# A minibinder against a DUF2190 family protein

This site on a DUF2190 family protein from a Chloroflexota bacterium poses a mixed chemical problem. Its strands expose hydrophobic side chains and backbone groups, with asparagines and aspartates close by, so a partner must cover nonpolar surface while compensating polar groups for the water they lose.

Target sequence: MAALSGQKTVTTAGTAEALGSVNVQGPLMVKALTTNTGLAYIGNDGAGDVASTNGLPLLAGDVVVFDWVGNLASIMVDVAVDGEGVAWIVLDL

Starting 87-residue minibinder: DDEEEIFEALKLFPEMKEEAKEALKKGEAVYFIVKYGGKEFFALFLMLGDKEPIPIFMIGNYEERAELAVKSTGNKKLKFIPRDFKR

Co-folded model of the target and the binder:
Amino acid sequence: MAALSGQKTVTTAGTAEALGSVNVQGPLMVKALTTNTGLAYIGNDGAGDVASTNGLPLLAGDVVVFDWVGNLASIMVDVAVDGEGVAWIVLDL
Amino acid sequence: DDEEEIFEALKLFPEMKEEAKEALKKGEAVYFIVKYGGKEFFALFLMLGDKEPIPIFMIGNYEERAELAVKSTGNKKLKFIPRDFKR
């Protein structure tokens, strides 16, 4: 699989969107965009796993690494501010 | 440059994960203080999700957010494992 990276923004705060639809099959790094003014939230594939009460909150520039991700669609993203988001990159650790 | 130091600290990820492994199996989040490049990084390991949890780790200034992250993701408690990871 070729190395992959991308960015994801959420159009409407409060309406979570999948991180993407790309098949990754490996470790994944996600970083909240440095231009964010509000929190981003990361959750897995369940509805309601992404909100401020049950999602992983990220300030601008915060980094998380997932040990293994099959497809980006299994990760949901939300934001506090319309149009903000995260960047992601496939790792080879 | 913080980004370069983060990438170098990520090379310690397998070692930190291995030490956190038993606690993570119990749903207990674990943190390390990682000293690298003259800086201290807060490395937090936790399980994300309820049914088929995916272990993740965060590196950076998560100290104030660590308890919120643990509660929000359903991990049982936060544990400190004293290790000295140096470059």
């Amino acid at each position: 699989m070729a190395a992959l990276s991308g960015q994801k923004t959420v159009t409407t705060a409060g309406t979570a969107e999948a991180l993407g639809s790309v098949n990754v099959q490996g470790p994944l790094m996600v970083k909240a965009l440095t231009t964010n003014t509000g929190l981003a939230y990361i959750g897995n594939d369940g509805a309601g796993d992404v909100a401020s009460t049950n999602g992983l909150p990220l300030l601008a520039g915060d980094v998380v690494v997932f040990d293994w991700v099959g497809n980006l669609a299994s990760i949901m993203v939300d934001v506090a501010v319309d149009g903000e988001g995260v960047a992601w990159i496939v790792l080879d650790l | 440059d913080d980004e370069e130091e983060i990438f170098e600290a990520l090379k310690l990820f397998p070692e930190m994960k291995e030490e956190a492994k038993e606690a993570l199996k119990k749903g207990e989040a674990v943190y390390f203080i990682v000293k690298y490049g003259g800086k201290e990084f807060f490395a937090l390991f936790l399980m994300l999700g309820d049914k088929e949890p995916i272990p993740i780790f965060m590196i950076g200034n998560y100290e104030e957010r660590a308890e919120l992250a643990v509660k929000s993701t359903g991990n049982k408690k936060l544990k400190f494992i004293p290790r000295d990871f140096k470059r």

All structures and binding effects described here are computed, not measured. Each round makes substitutions in the running best binder and is judged against it.

## The paired strand and its surroundings

Round 1 combines D50K, I56V and F57M, and is predicted to be beneficial. On binder strand 3, Met57 preserves the backbone pairing with target Val65, while Val56 touches target Val64 as well as the Phe66 that isoleucine reached. In the preceding loop, Asp50 only grazed target Asn44, whereas Lys50 makes a backbone hydrogen bond to target Asp45. Removing a negative charge there may help, though no substitution is isolated. All three are carried forward.

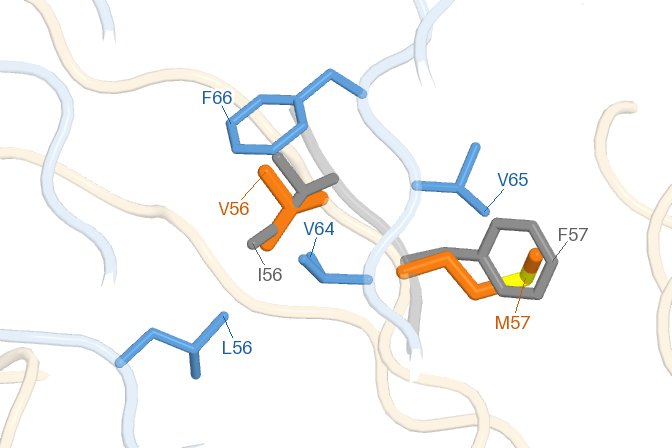
I56V and F57M, with old side chains in gray, new ones in orange, and target Leu56, Val64, Val65 and Phe66 in blue. The close-ups each come from a single predicted structure, whose polar contacts are dashed; the text counts only contacts that most of the models share.

Round 2 introduces G49N and I59K, and predicted affinity is far lower. Binder Gly49 sits in the loop skirting target Asn44 and Asp45, while Ile59 on strand 3 meets target Val63 through both backbone and side chain. The variant cannot be placed reliably, so its contacts are unknown.

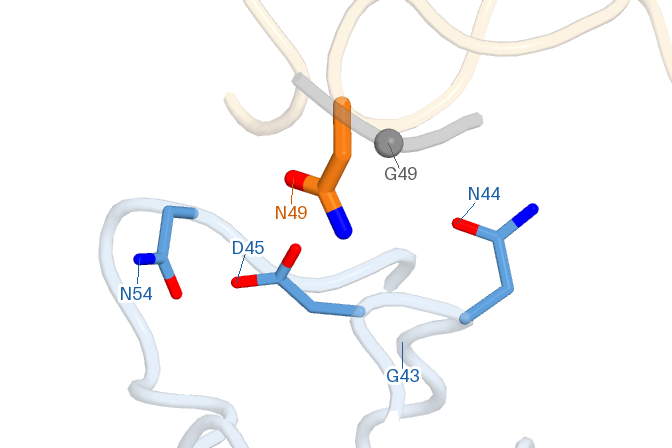
G49N beside target Gly43, Asn44, Asp45 and Asn54.

With M57Q and I59D, round 3 greatly underperforms in silico. The original strand residues pair with and cover target Val65 and Val63, respectively. No dependable binding geometry emerges, but an amide and a carboxylate are plausibly poor partners for these valines.

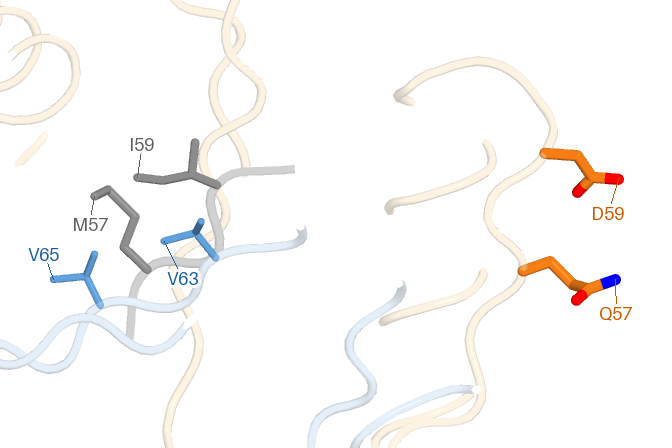
M57Q and I59D, laid onto the earlier design's pose, with target Val63 and Val65.

Round 4, carrying I59F and S72G, is expected to give a weaker binder. Phe59 loses the backbone hydrogen bond to target Val63 and scarcely reaches that residue, suggesting that the ring fits poorly. On binder helix 2, Gly72 gives up serine's faint contact with target Pro57 and may also destabilize the helix.

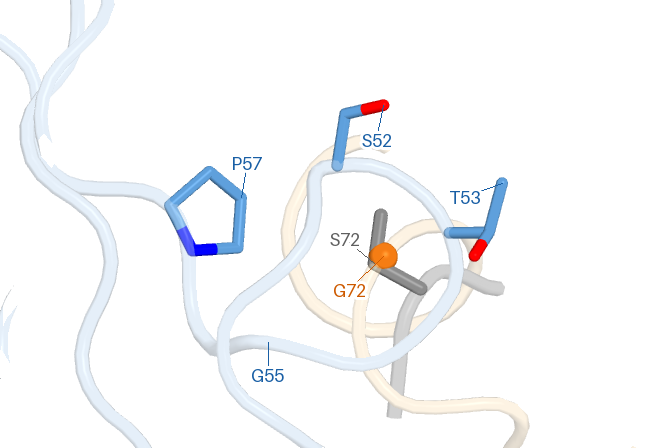
S72G near target Ser52, Thr53, Gly55 and Pro57.

## Helix 1 and the loop between strands 2 and 3

In round 5, F13Y and N61K together raise predicted affinity. On binder helix 1, Phe13 lay against target Val65 and Asp67; Tyr13 keeps the Asp67 contact, where its hydroxyl may suit the polar surroundings. Binder loop residue 61 has no lasting target contact in either form. Both substitutions join the running best.

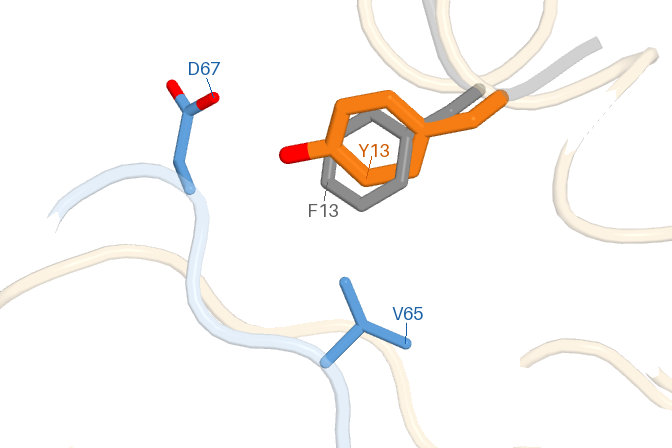
F13Y with target Val65 and Asp67.

Round 6 brings L46I, G49Y and I54E, a set predicted to be strongly deleterious. Ile46 on binder strand 2 engages target Leu56 more fully than leucine did, and Tyr49, like glycine, only brushes the target. On strand 3, Glu54 trades isoleucine's contacts with target Asn44 and Phe66 for a hydrogen bond to Asn44, while binder Leu48 loses its backbone bond to that residue. The added charge or a distorted loop could be responsible.

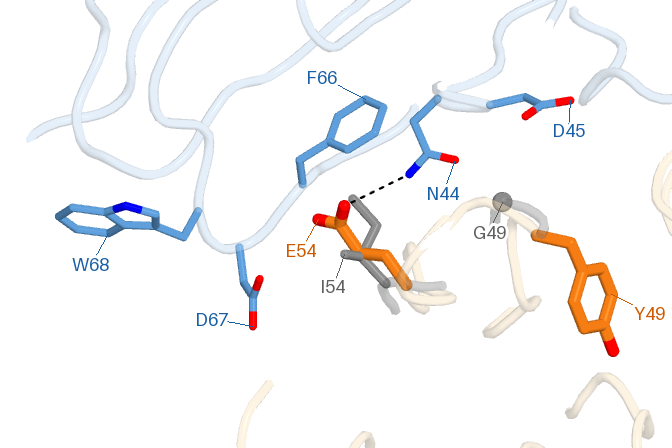
I54E and G49Y near target Asn44, Asp45, Phe66, Asp67 and Trp68.

Round 7 pairs G49N with P82D and underperforms in silico. Unlike glycine, Asn49 hydrogen-bonds to target Asn44 and rests against it and Asp45. However, binder Leu48 and Glu52 lose their backbone bonds to that asparagine, so the new contacts may displace a better arrangement. Binder loop residue 82 stays without steady target contact.

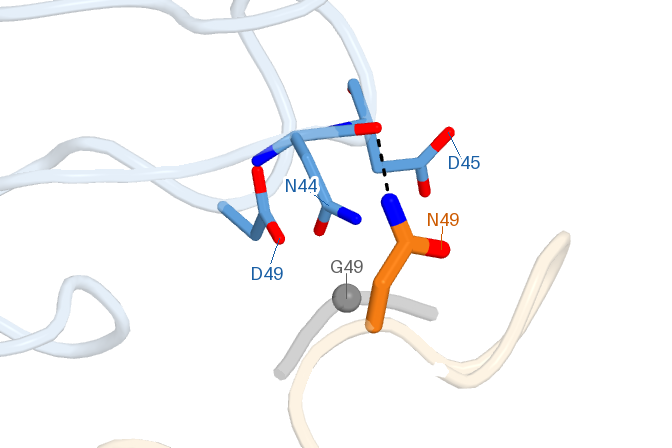
G49N with target Asn44, Asp45 and Asp49.

G49K and I59W, in round 8, are expected to make a much weaker binder. They enlarge both the loop glycine near target Asn44 and the strand residue paired with target Val63. Crowding is possible, but the modelled complex is too uncertain to show it.

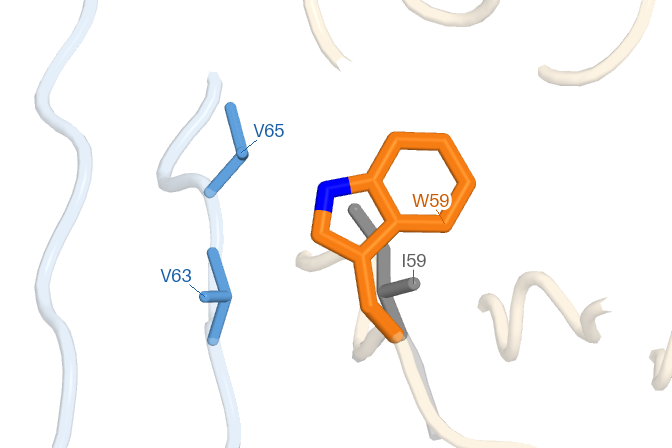
I59W beside target Val63 and Val65.

## Helix 2 and the sheet

Round 9 applies L68M and S72P and is predicted to be roughly neutral. On binder helix 2, Met68 loosens leucine's contact with target Pro57. Pro72 still touches Pro57 and adds target Thr53, but lacks serine's backbone bond to target Asn54. These changes may offset one another, and the round 5 design remains the running best.

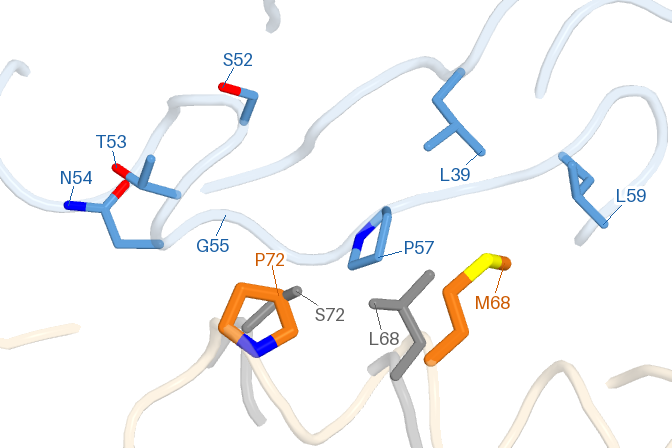
S72P and L68M with target residues including Leu39, Thr53, Asn54 and Pro57.

For E40R and L48E, in round 10, predicted affinity is much lower. Both lie on binder strand 2, where Glu40 has no regular target partner but Leu48 lies against target Asn44 and Phe66 and makes a backbone bond to the former. The variant has no trustworthy placement; burying a carboxylate beside Phe66 is a plausible cost.

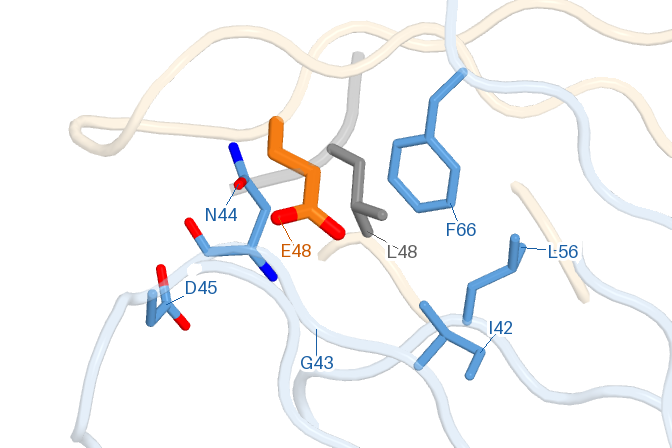
L48E, laid onto the earlier design's pose, near target Ile42, Asn44, Leu56 and Phe66.

Round 11 combines A9I and I54T and outperforms by a wide margin in silico. Thr54 replaces isoleucine's contacts with target Asn44 and Phe66 by a hydrogen bond to Asn44. Glu54 also bonded there in round 6, so any advantage may lie in threonine being small and neutral. Residue 9 on binder helix 1 makes no steady target contact before or after, but binder Phe7 and Ala69 now meet target Met29 and Pro57, respectively. The contributions cannot be separated, and both substitutions are kept.

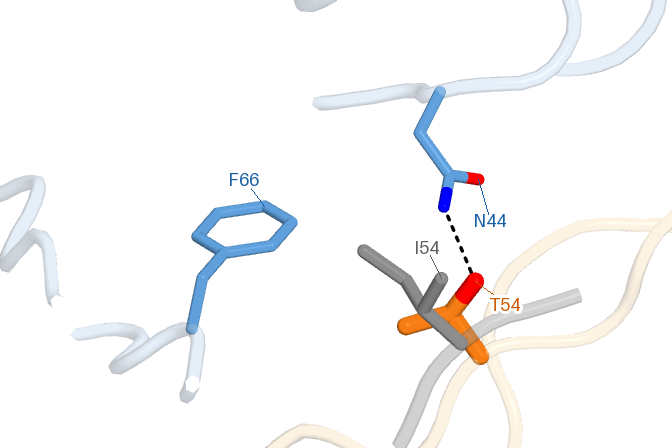
I54T with target Asn44 and Phe66.

## The two ends of the target strand

Round 12, with Y13F and I59V, is predicted to be highly deleterious. In the running best, binder Tyr13 hydrogen-bonds to target Asp67 and touches target Leu93. Phe13 loses both interactions, lying against target Val65 and Asp67, while Val59 retains the backbone bond to target Val63. Together with round 5, this suggests that the hydroxyl matters, although the shorter valine may share the cost.

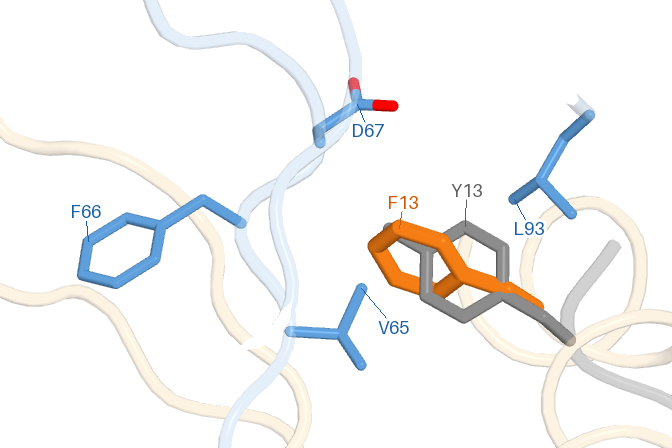
Y13F near target Val65, Phe66, Asp67 and Leu93.

In round 13, I59K and R65S yield what is expected to be a far weaker binder. Beforehand, binder Ile59 pairs with target Val63, and Arg65 on helix 2 leans on target Leu59. As in round 2, the Lys59 variant cannot be positioned with confidence, hinting that charge is poorly tolerated here.

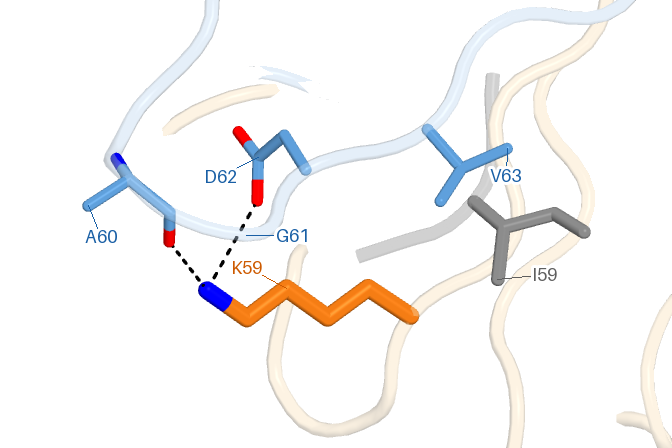
I59K beside target Ala60, Gly61, Asp62 and Val63.

Round 14 introduces K17H and A69F, and predicted affinity falls. On binder helix 2, Phe69 keeps alanine's contact with target Pro57 and extends to target Leu59. On helix 1, His17 forfeits lysine's salt bridge to target Asp67, and binder Tyr13 loses its hydrogen bond to the same carboxylate. These polar losses may outweigh the added nonpolar contact.

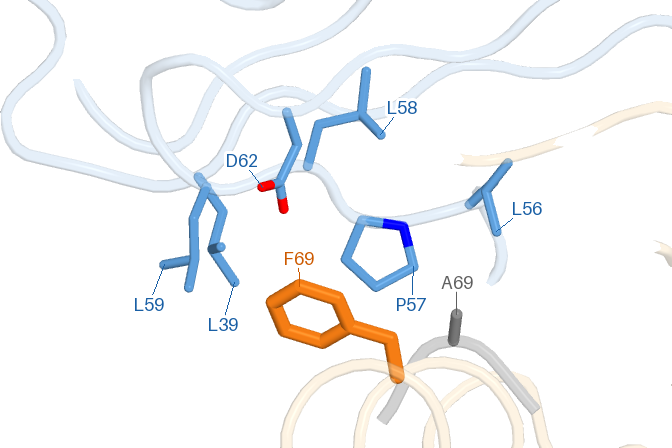
A69F with target residues including Leu56, Pro57, Leu58 and Leu59.

## The rim of the interface

E52N and L68I, in round 15, are predicted to be beneficial. In the binder loop, Glu52 only skimmed target Asn44 and Asp45, whereas Asn52 forms a backbone hydrogen bond to Asn44 and removes a charge near Asp45. On helix 2, Ile68 touches target Pro57 less than leucine did, and binder Ala69 loses that contact. The loop therefore seems the likelier source of the gain, though this is untested. Both are carried forward.

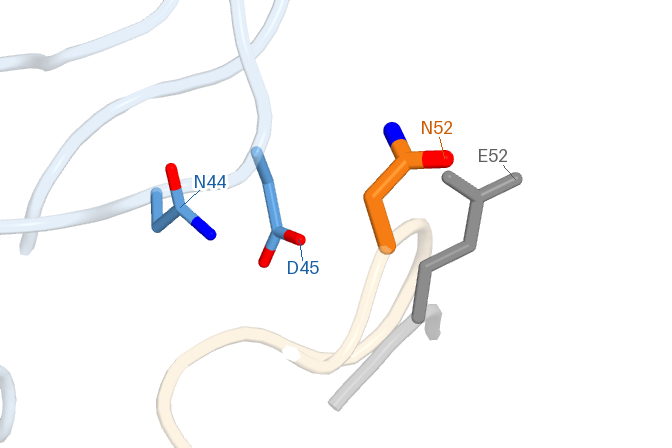
E52N with target Asn44 and Asp45.

Round 16 pairs D1T with L46F and underperforms in silico. At the binder's N-terminus, Thr1 loses aspartate's salt bridge to target Lys31. On strand 2, Phe46 reaches target Leu56 no better than leucine did. The lost charge pair may explain the decline, but contacts also shift around target Val65 and Asp67.

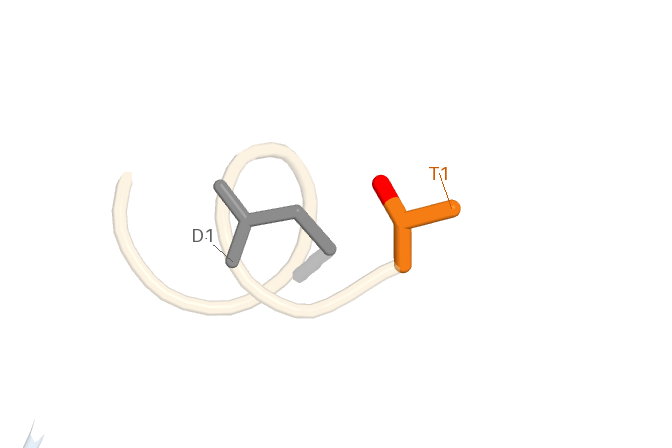
D1T, with the old binder laid onto the new pose and no target residue close enough to draw.

## The whole interface

The best design overall comes from round 15 and is expected to be a far stronger binder than the start. It carries A9I, F13Y, D50K, E52N, I54T, I56V, F57M, N61K and L68I.

Final sequence: DDEEEIFEILKLYPEMKEEAKEALKKGEAVYFIVKYGGKEFFALFLMLGKKNPTPVMMIGKYEERAEIAVKSTGNKKLKFIPRDFKR

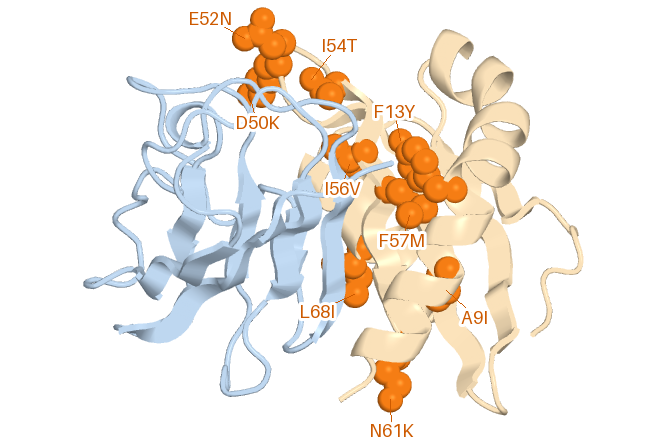
The final complex, with the target pale blue, the binder pale orange and side chains that differ from the start as orange spheres.

Because substitutions always came in groups, preferences at single positions are inferences. The predictions favor a nonpolar binder strand, with Met57 and Ile59 pairing with target Val65 and Val63, and binder Val56 and Leu48 covering target Phe66. Binder Phe7, Leu10, Met58 and helix 2 extend this coverage on either side.

Around that core, they favor matched polar groups: binder Tyr13 and Lys17 for target Asp67, and binder Asp1 for target Lys31. Facing target Asn44 and Asp45, they prefer a binder loop region that keeps Gly49 and uses non-acidic residues, namely Lys50, Asn52 and Thr54.

They disfavor acids at binder positions 48 and 54, larger residues at 49, and loss of the polar partners of target Asp67. Above all, they favor keeping binder Ile59, since every variant with a charged, aromatic or shorter residue there has lower predicted affinity.